Client: How does a small protein grip a site that combines oily, aromatic side chains with a strand edge whose backbone needs hydrogen-bond partners? My target is a bacterial 3-hydroxyacyl-[acyl-carrier-protein] dehydratase, and my design is a 72-residue minibinder.

The target sequence: MRKTAFNVTEIMQLLPHKFPFLLLDNVSNVVPGKSAEGYKNFSVNEWFFSGHFPNNPIVPGVLLIESMAQLITFIHLSENLEQSTQNESSQNIGYLAKADIRFLSIVRPGDKLIMTAEIIKKMGKTSRAKVKAMVNKKVVVEGEITVSQQ

The starting binder: NRIRFDKRSEHLKELLKLMATALKRLRKELKEMKSRGDSKEEIERLERMLAAAEALYARIARQYEEAKKAES

A model of the two together, with the target as the first chain:
Amino acid sequence: MRKTAFNVTEIMQLLPHKFPFLLLDNVSNVVPGKSAEGYKNFSVNEWFFSGHFPNNPIVPGVLLIESMAQLITFIHLSENLEQSTQNESSQNIGYLAKADIRFLSIVRPGDKLIMTAEIIKKMGKTSRAKVKAMVNKKVVVEGEITVSQQ
Amino acid sequence: NRIRFDKRSEHLKELLKLMATALKRLRKELKEMKSRGDSKEEIERLERMLAAAEALYARIARQYEEAKKAES
Repeated sequence: MRKTAFNVTEIMQLLPHKFPFLLLDNVSNVVPGKSAEGYKNFSVNEWFFSGHFPNNPIVPGVLLIESMAQLITFIHLSENLEQSTQNESSQNIGYLAKADIRFLSIVRPGDKLIMTAEIIKKMGKTSRAKVKAMVNKKVVVEGEITVSQQ
Repeated sequence: NRIRFDKRSEHLKELLKLMATALKRLRKELKEMKSRGDSKEEIERLERMLAAAEALYARIARQYEEAKKAES
């Protein structure tokens, strides 16, 4: 009975990220506070690509990191779904404090980035997550992201 | 082939660089659309996108300055 999959409309109600900076289209296999899977479909018409790079659009690594960080934020917010504390949830959202990410292949508009994130350590206001992303069943990005709560 | 950030401000700085480049090109495109006489609907759609992106840039820029202050 517990909800483990969320479409973009439902994500928009939980994450504070808004157009044109919401980089998470779907979340699935949610284990509250522990792990989830999600994806982002990149489109050539996204505003970031007008300058990156003319006639050779490539998804910037910093946006791949941001997409995975939004999935991590969703994992933490999912812990509060049973409490219905909507008024305060967005104010307690963590921010990316550290990242150590390797890029194994280029990601382009037209790709579906499938991400997984798993919380591997919590220390007070910080948590560390292992992240991985795939395109066409090949790992293209992997590493760790640390988020910190305010 | 690798990105490492040890501070929030480093991440925000890279986002701001990306956004500044994109905004500059979008402003140029809007100017060209008006000069060509493109449809009012298309121009207004790009204007709304640009306004949203500029607001985001301003918010991230404020967060960047706040992060730098906290980290110094």

Consultant: It has to supply both kinds of chemistry. The binder's short opening strand pairs with the target's strand from Ala99 to Phe103, while two binder helices cover a nonpolar surface that includes target Phe19, Phe21, Trp47 and Val62. All structures and binding changes here are computed predictions, with no laboratory measurement behind them.

Client: In the binder's first helix, Arg25 hydrogen-bonds to the backbone of target Ser50 and lies against Gly51 and Pro54. What does the swap R25G do?

Consultant: Predicted binding is about the same, so the starting design remains the reference, meaning the best design so far. Gly25 only grazes target Ser50 and Gly51, and binder Leu18 gains contact with target Val62. The arginine's contacts appear dispensable.

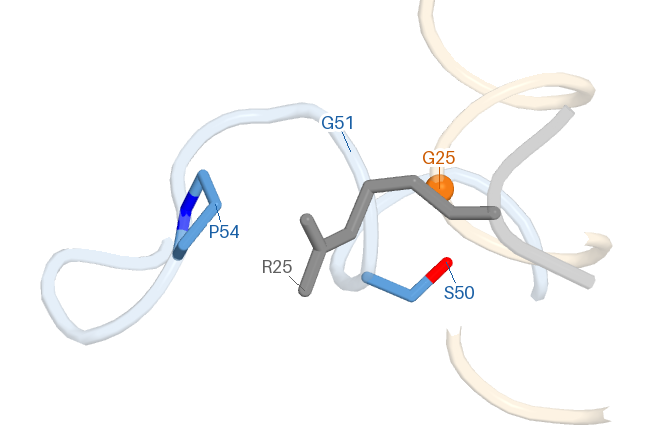
R25G beside target Ser50, Gly51 and Pro54, with the old side chain gray, the new residue orange and target residues blue. Only one of the repeated predictions is pictured each time, with dashes for its possible hydrogen bonds; the text follows the consensus of the predictions, so the two can differ.

Client: Binder Ile3 pairs its backbone with target Ile101 and rests against Gly61, Ile65 and Phe103. How does I3H fare?

Consultant: This mutant is predicted to bind more weakly. The pose shifts, His3 merely brushes the target strand, and binder His11 loses its hydrogen bond to target Glu66. A polar ring probably suits this oily spot poorly, unsettling the strand pairing.

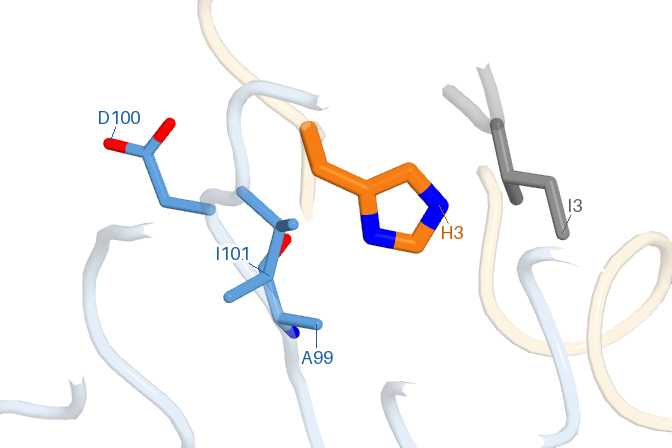
I3H near target Ala99, Asp100 and Ile101, with the old binder laid onto the new pose.

Client: What about I60H, in the binder's second helix? Ile60 has no consistent contact with the target.

Consultant: Weaker binding is predicted, although His60 reaches target Phe21. That new contact doesn't explain the result. Losses elsewhere may matter, including the hydrogen bond between binder Ala22 and target Ser50.

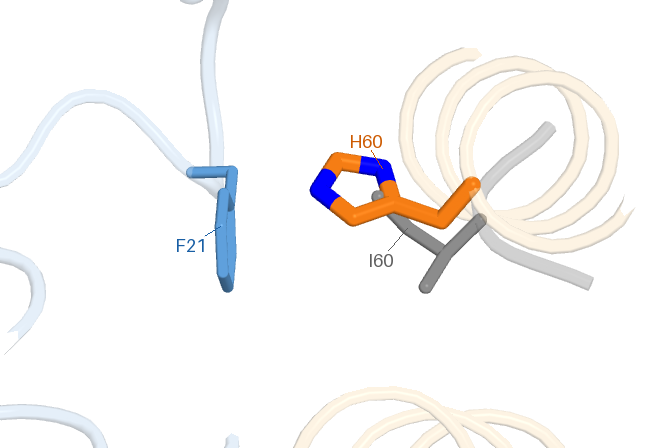
I60H next to target Phe21.

Client: Arg8, early in the binder's first helix, leans on target Tyr95. What happens with R8Y?

Consultant: The mutant is expected to bind more weakly. Tyr8 keeps target Tyr95 and adds Leu96, so the contacts offer no clear cause. Touching more of the target need not help.

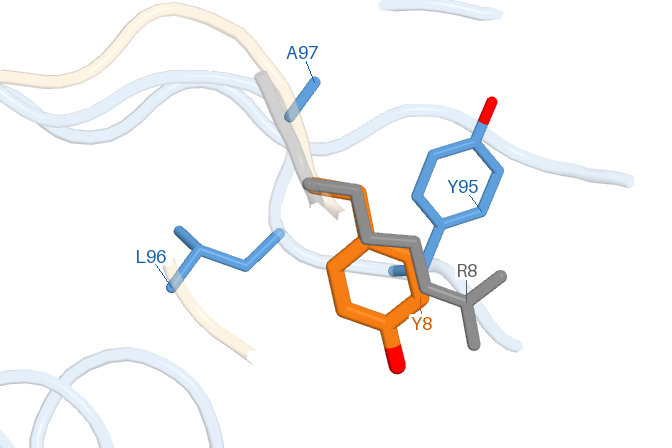
R8Y alongside target Tyr95, Leu96 and Ala97.

Client: Met49, in the binder's second helix, lies against target Phe19 and Trp47. What does M49A give?

Consultant: It weakens predicted binding. Ala49 makes no lasting contact, and binder Ala53 also loses target Trp47. Alanine is probably too short to cover the aromatic surface that methionine reaches.

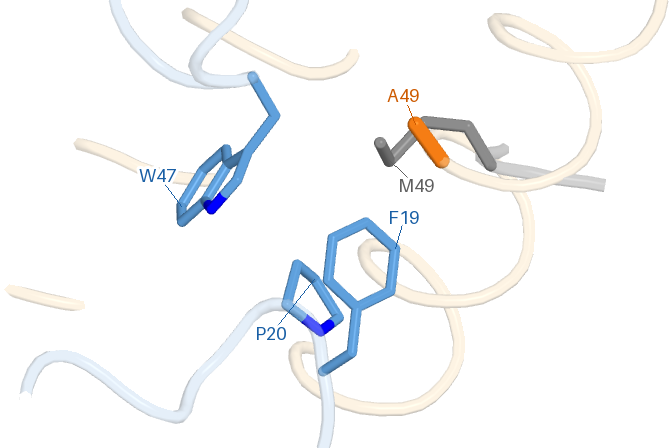
M49A with target Phe19, Pro20 and Trp47.

Client: Binder His11, in the first helix, hydrogen-bonds to target Glu66 and touches Leu96. How about H11Y?

Consultant: This one is predicted to bind more tightly and becomes the reference. Tyr11 retains both interactions and also nestles against target Val62, Ile65 and Glu66. Tyrosine likely suits this mixed site because its ring covers nonpolar surface while its hydroxyl can donate a hydrogen bond to the carboxylate.

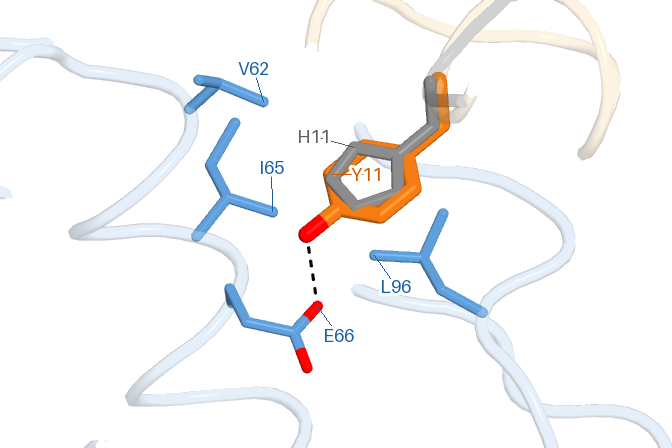
H11Y among target Val62, Ile65, Glu66 and Leu96.

Client: With Tyr11 carried forward, what does L56M do? Leu56, in the binder's second helix, touches target Pro20, Phe21 and Trp47.

Consultant: Modelled binding gets weaker. Of those target partners, Met56 keeps only Phe21. Leucine's branched end may fill this patch better than a slender, flexible methionine, even though both are hydrophobic.

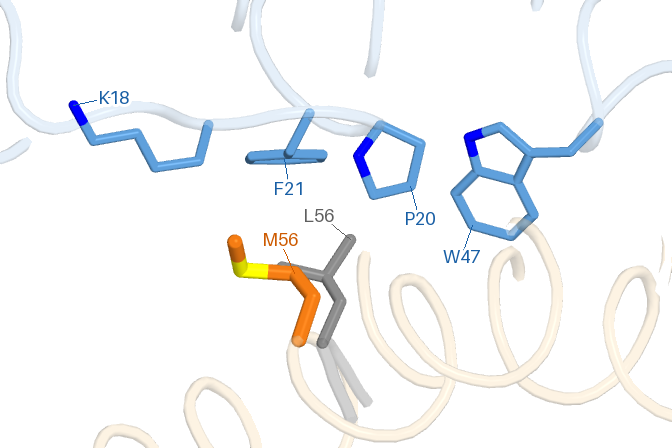
L56M near target Lys18, Pro20, Phe21 and Trp47.

Client: Leu26, in the binder's first helix, sits against target Trp47 and Ser50. What comes of L26Y?

Consultant: The prediction is that it binds more weakly. Tyr26 touches target Trp47 and hydrogen-bonds to its backbone, but gives up Ser50, while binder Tyr11 loses target Ile65 and binder Ala22 loses target Phe48. The bulky ring may disturb how the whole helix sits.

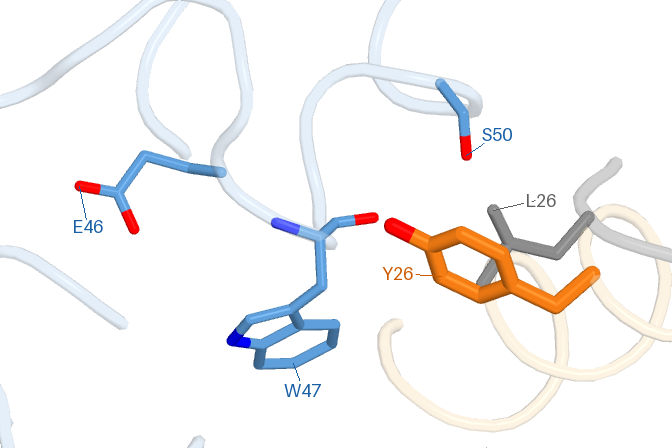
L26Y beside target Glu46, Trp47 and Ser50.

Client: Midway along that helix, binder Leu18 meets target Phe48, Pro60 and Leu63. And L18F?

Consultant: Predicted binding hardly moves, and the reference keeps leucine. Phe18 holds the same target partners and adds Val62. There seems to be room for a ring here, but no reward for it.

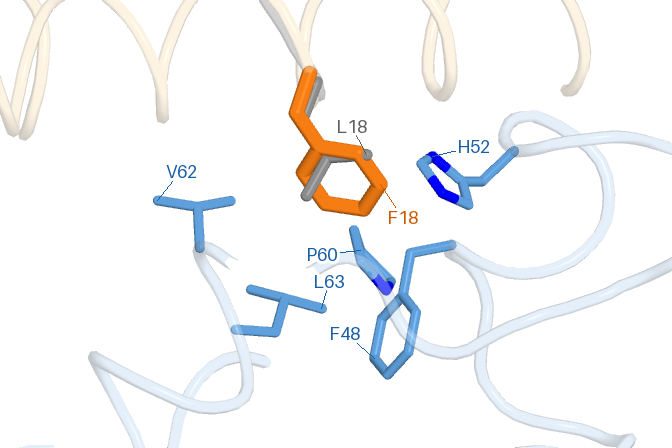
L18F among target Phe48, His52, Pro60, Val62 and Leu63.

Client: Binder Arg8 still rests on target Tyr95. What is the effect of R8M?

Consultant: That mutant is predicted to bind far more weakly. Met8 touches target Ala97 instead, and although some contacts form elsewhere, binder Leu15 comes away from target Phe21 and Val62. Removing the charged tip may rearrange packing well beyond the swap itself.

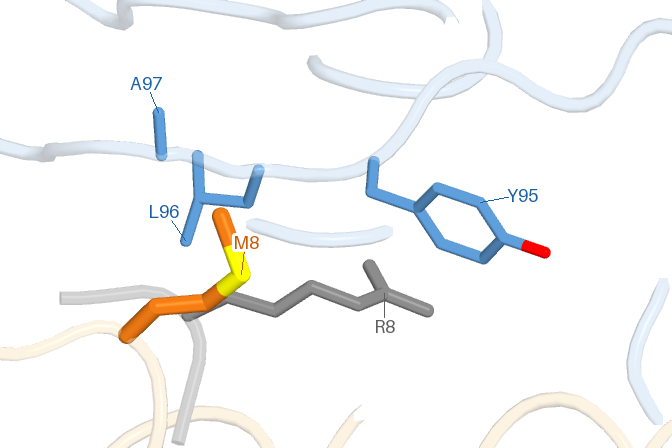
R8M near target Tyr95, Leu96 and Ala97.

Client: On the binder's strand, Arg2 forms a salt bridge with target Asp100. Where does R2Y land?

Consultant: About level with the reference in predicted binding, so it isn't adopted. Tyr2 trades the salt bridge for contact with target Arg102. Either the two interactions are of similar worth or neither contributes much.

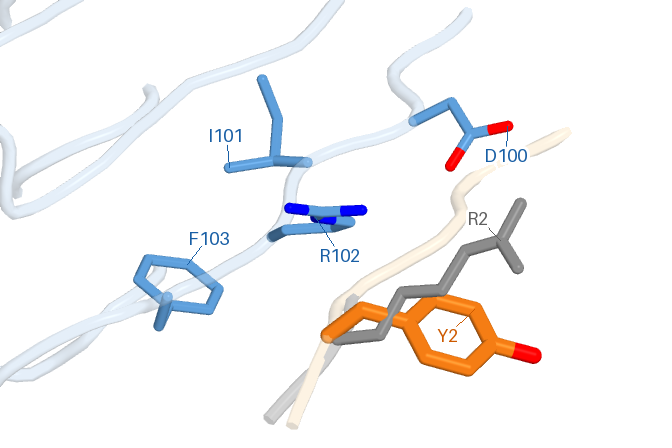
R2Y opposite target Asp100, Ile101, Arg102 and Phe103.

Client: Suppose binder Arg8, the neighbour of target Tyr95, takes the swap R8H?

Consultant: Computed binding is essentially unchanged, and arginine stays. His8 preserves the contact with target Tyr95 and hydrogen-bonds to the backbone of Leu96. A polar, nitrogen-bearing side chain may be what this spot accepts, which would fit the poorer showing of tyrosine and methionine.

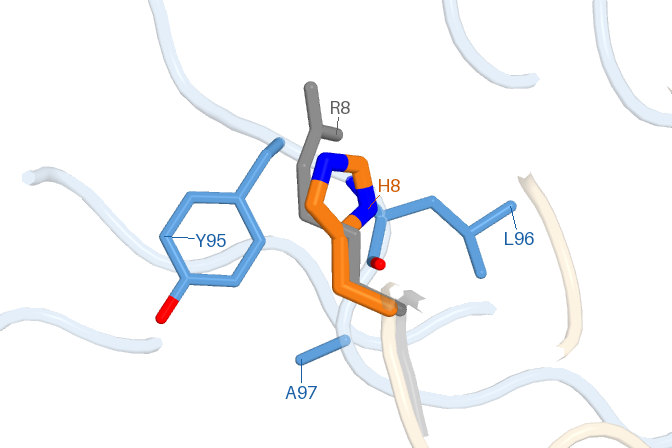
R8H beside target Tyr95, Leu96 and Ala97.

Client: What about L26F, where the binder's leucine touches target Trp47 and Ser50?

Consultant: Much weaker binding is predicted. Phe26 keeps only target Trp47, binder Tyr11 loses its packing against target Ile65 and Glu66, and binder Ala22 parts from target Phe48. Both aromatic swaps here seem to unseat the helix, with tyrosine's hydrogen bond perhaps softening the cost.

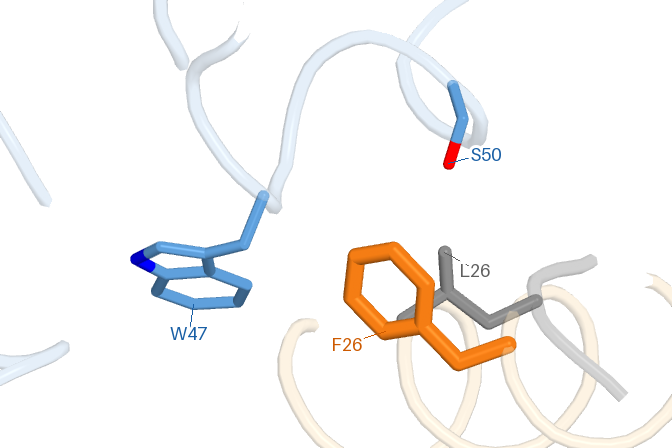
L26F next to target Trp47 and Ser50.

Client: In the Tyr11 reference, binder Arg25 just lies against target Gly51. What does R25G do in this setting?

Consultant: Here it is predicted to bind more tightly, so the reference now carries H11Y and R25G. Gly25 only skims target Ser50 and Gly51, while binder Leu18 gains target Val62 and loses Phe48. Shedding a long, underused side chain may let the helix settle, though the contacts don't establish that. The same swap was neutral in the starting design, so its value appears to depend on the rest of the binder.

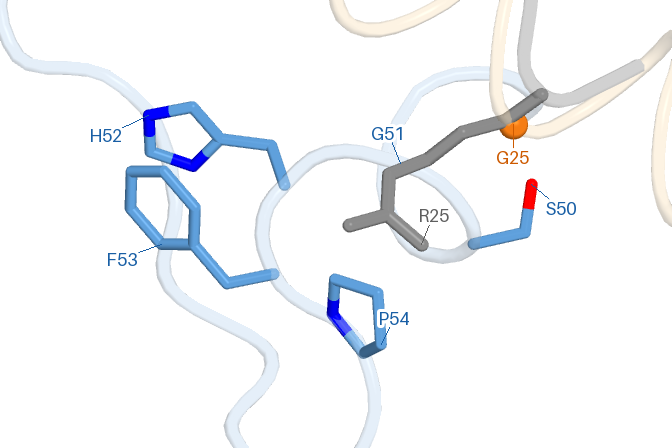
R25G with target Ser50, Gly51, His52, Phe53 and Pro54.

Client: Binder Arg8 now touches target Tyr95 and shares a backbone hydrogen bond with Ala97. How does R8H compare on this reference?

Consultant: The predictions show no real difference, and the swap is left out. His8 again meets target Tyr95 and bonds to the Leu96 backbone, while binder Phe5 gains packing against target Ala99. Histidine looks like an even exchange in both settings.

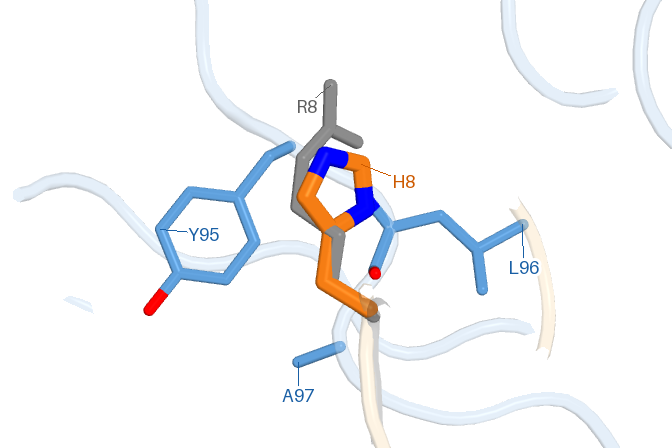
R8H alongside target Tyr95, Leu96 and Ala97.

Client: Binder Met49 still covers target Phe19 and Trp47. What follows from M49Y?

Consultant: The mutant is modelled as binding more weakly. Tyr49 keeps both partners and adds a hydrogen bond to the backbone of target Trp47, so the local contacts don't account for it. A backbone bond between binder Lys7 and target Ala97 does disappear. Since alanine also fares poorly, methionine may offer a useful balance of reach and flexibility.

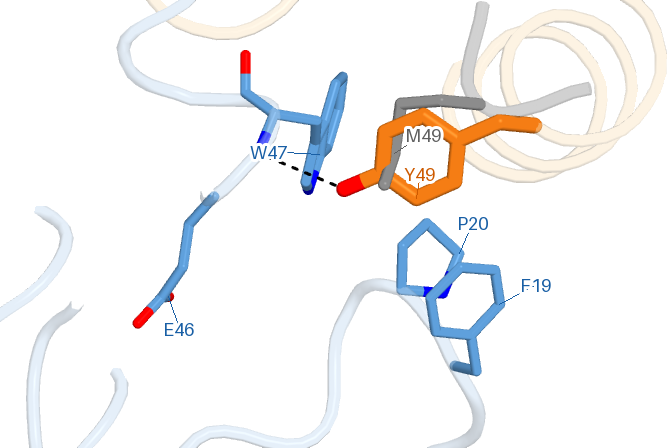
M49Y near target Phe19, Pro20, Glu46 and Trp47.

Client: Met19, in the binder's first helix, also touches target Trp47. What about M19H?

Consultant: Expected binding is weaker. His19 stays against target Trp47 and reaches Phe21 too. The likely cost is placing a polar ring between aromatic side chains with no evident hydrogen-bond partner.

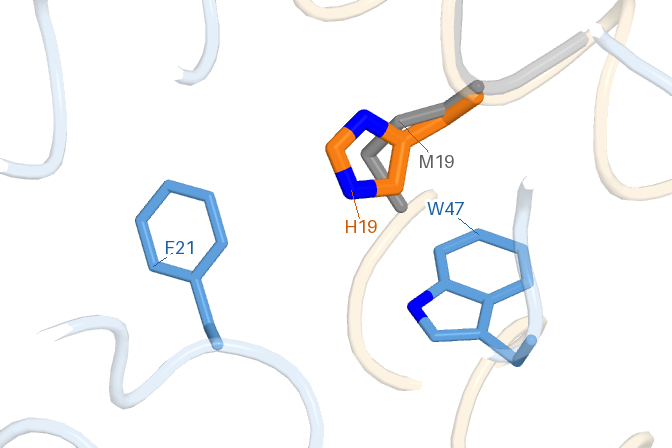
M19H beside target Phe21 and Trp47.

Client: A turn further on, binder Ala22 tucks against target Trp47 and Phe48. How does A22G turn out?

Consultant: It is predicted to bind more weakly. Gly22 makes only glancing contact with target Trp47, Phe48 and Ser50. Alanine's methyl group probably fills a small hollow, and another glycine so near binder Gly25 may also loosen the helix.

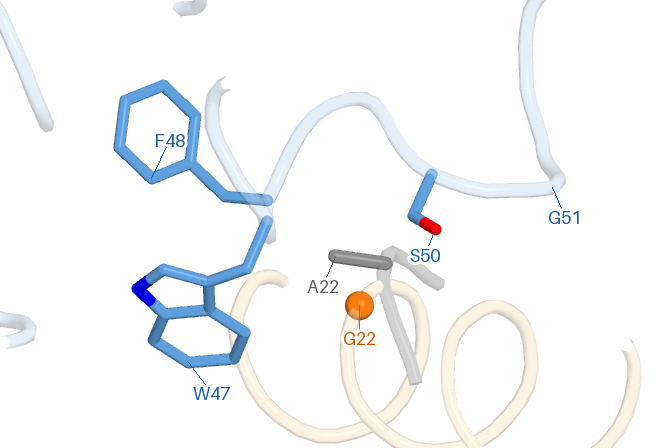
A22G among target Trp47, Phe48, Ser50 and Gly51.

Client: Binder Leu18 currently contacts target His52, Pro60, Val62 and Leu63. What does L18V do?

Consultant: Tighter binding is predicted, and this mutant becomes the reference. Val18 keeps only target Pro60 and Val62, but binder Glu14 now reaches target Val62 and binder Leu23 regains target Trp47. The smaller residue may let its neighbours sit better. Phenylalanine was tolerated on an earlier reference, however, so simple crowding is unlikely to be the whole explanation.

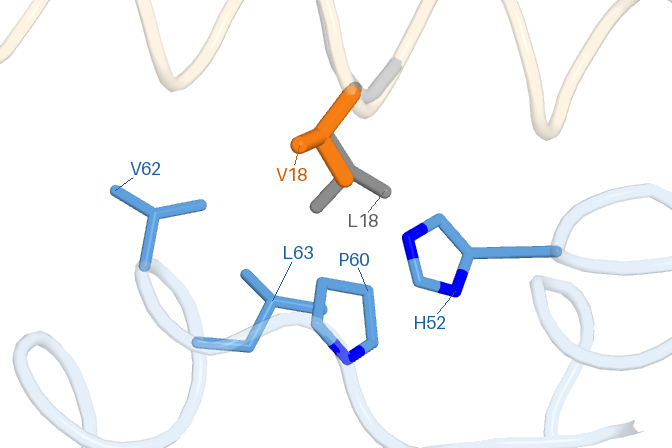
L18V with target His52, Pro60, Val62 and Leu63.

Client: Which design is best overall?

Consultant: The one carrying H11Y, L18V and R25G. It is predicted to bind far more tightly than the start, and its interface is modelled with confidence.

Its sequence: NRIRFDKRSEYLKELLKVMATALKGLRKELKEMKSRGDSKEEIERLERMLAAAEALYARIARQYEEAKKAES

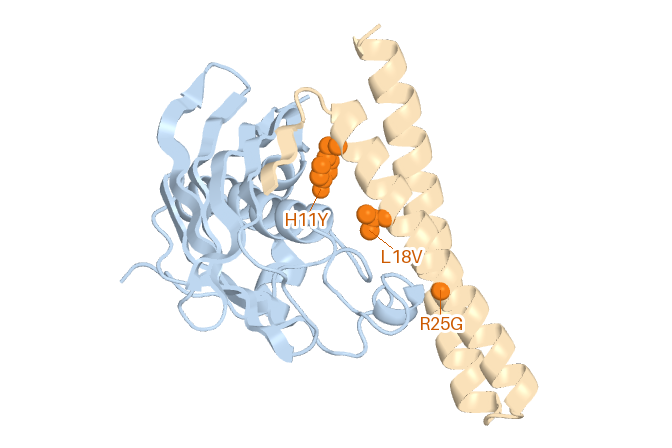
The final complex, with the target pale blue, the binder pale orange and the side chains that differ from the start as orange spheres.

Client: So what does this target want from a binder?

Consultant: The predictions favor a binder strand paired with target Ala99, Ile101 and Phe103, with nonpolar Ile3 helping to hold it in place. Binder Arg2's salt bridge seems replaceable. In the first helix, they favor arginine or histidine at position 8 over tyrosine or methionine, and tyrosine at 11, which covers target Val62, Ile65 and Leu96 while hydrogen-bonding to Glu66. Further along, compact residues do well: valine at 18, alanine at 22 and, with Tyr11 present, glycine at 25.

Around target Phe19, Phe21 and Trp47, the predictions favor nonpolar side chains without rings, namely binder Met19, Leu26, Met49 and Leu56, with leucine preferred to methionine at 56. They argue against aromatic rings at 26, tyrosine at 49, histidine at 3, 19 or 60, and trimming Ala22 or Met49. An extra contact or hydrogen bond is a poor guide on its own, so judge each swap by how the whole interface responds.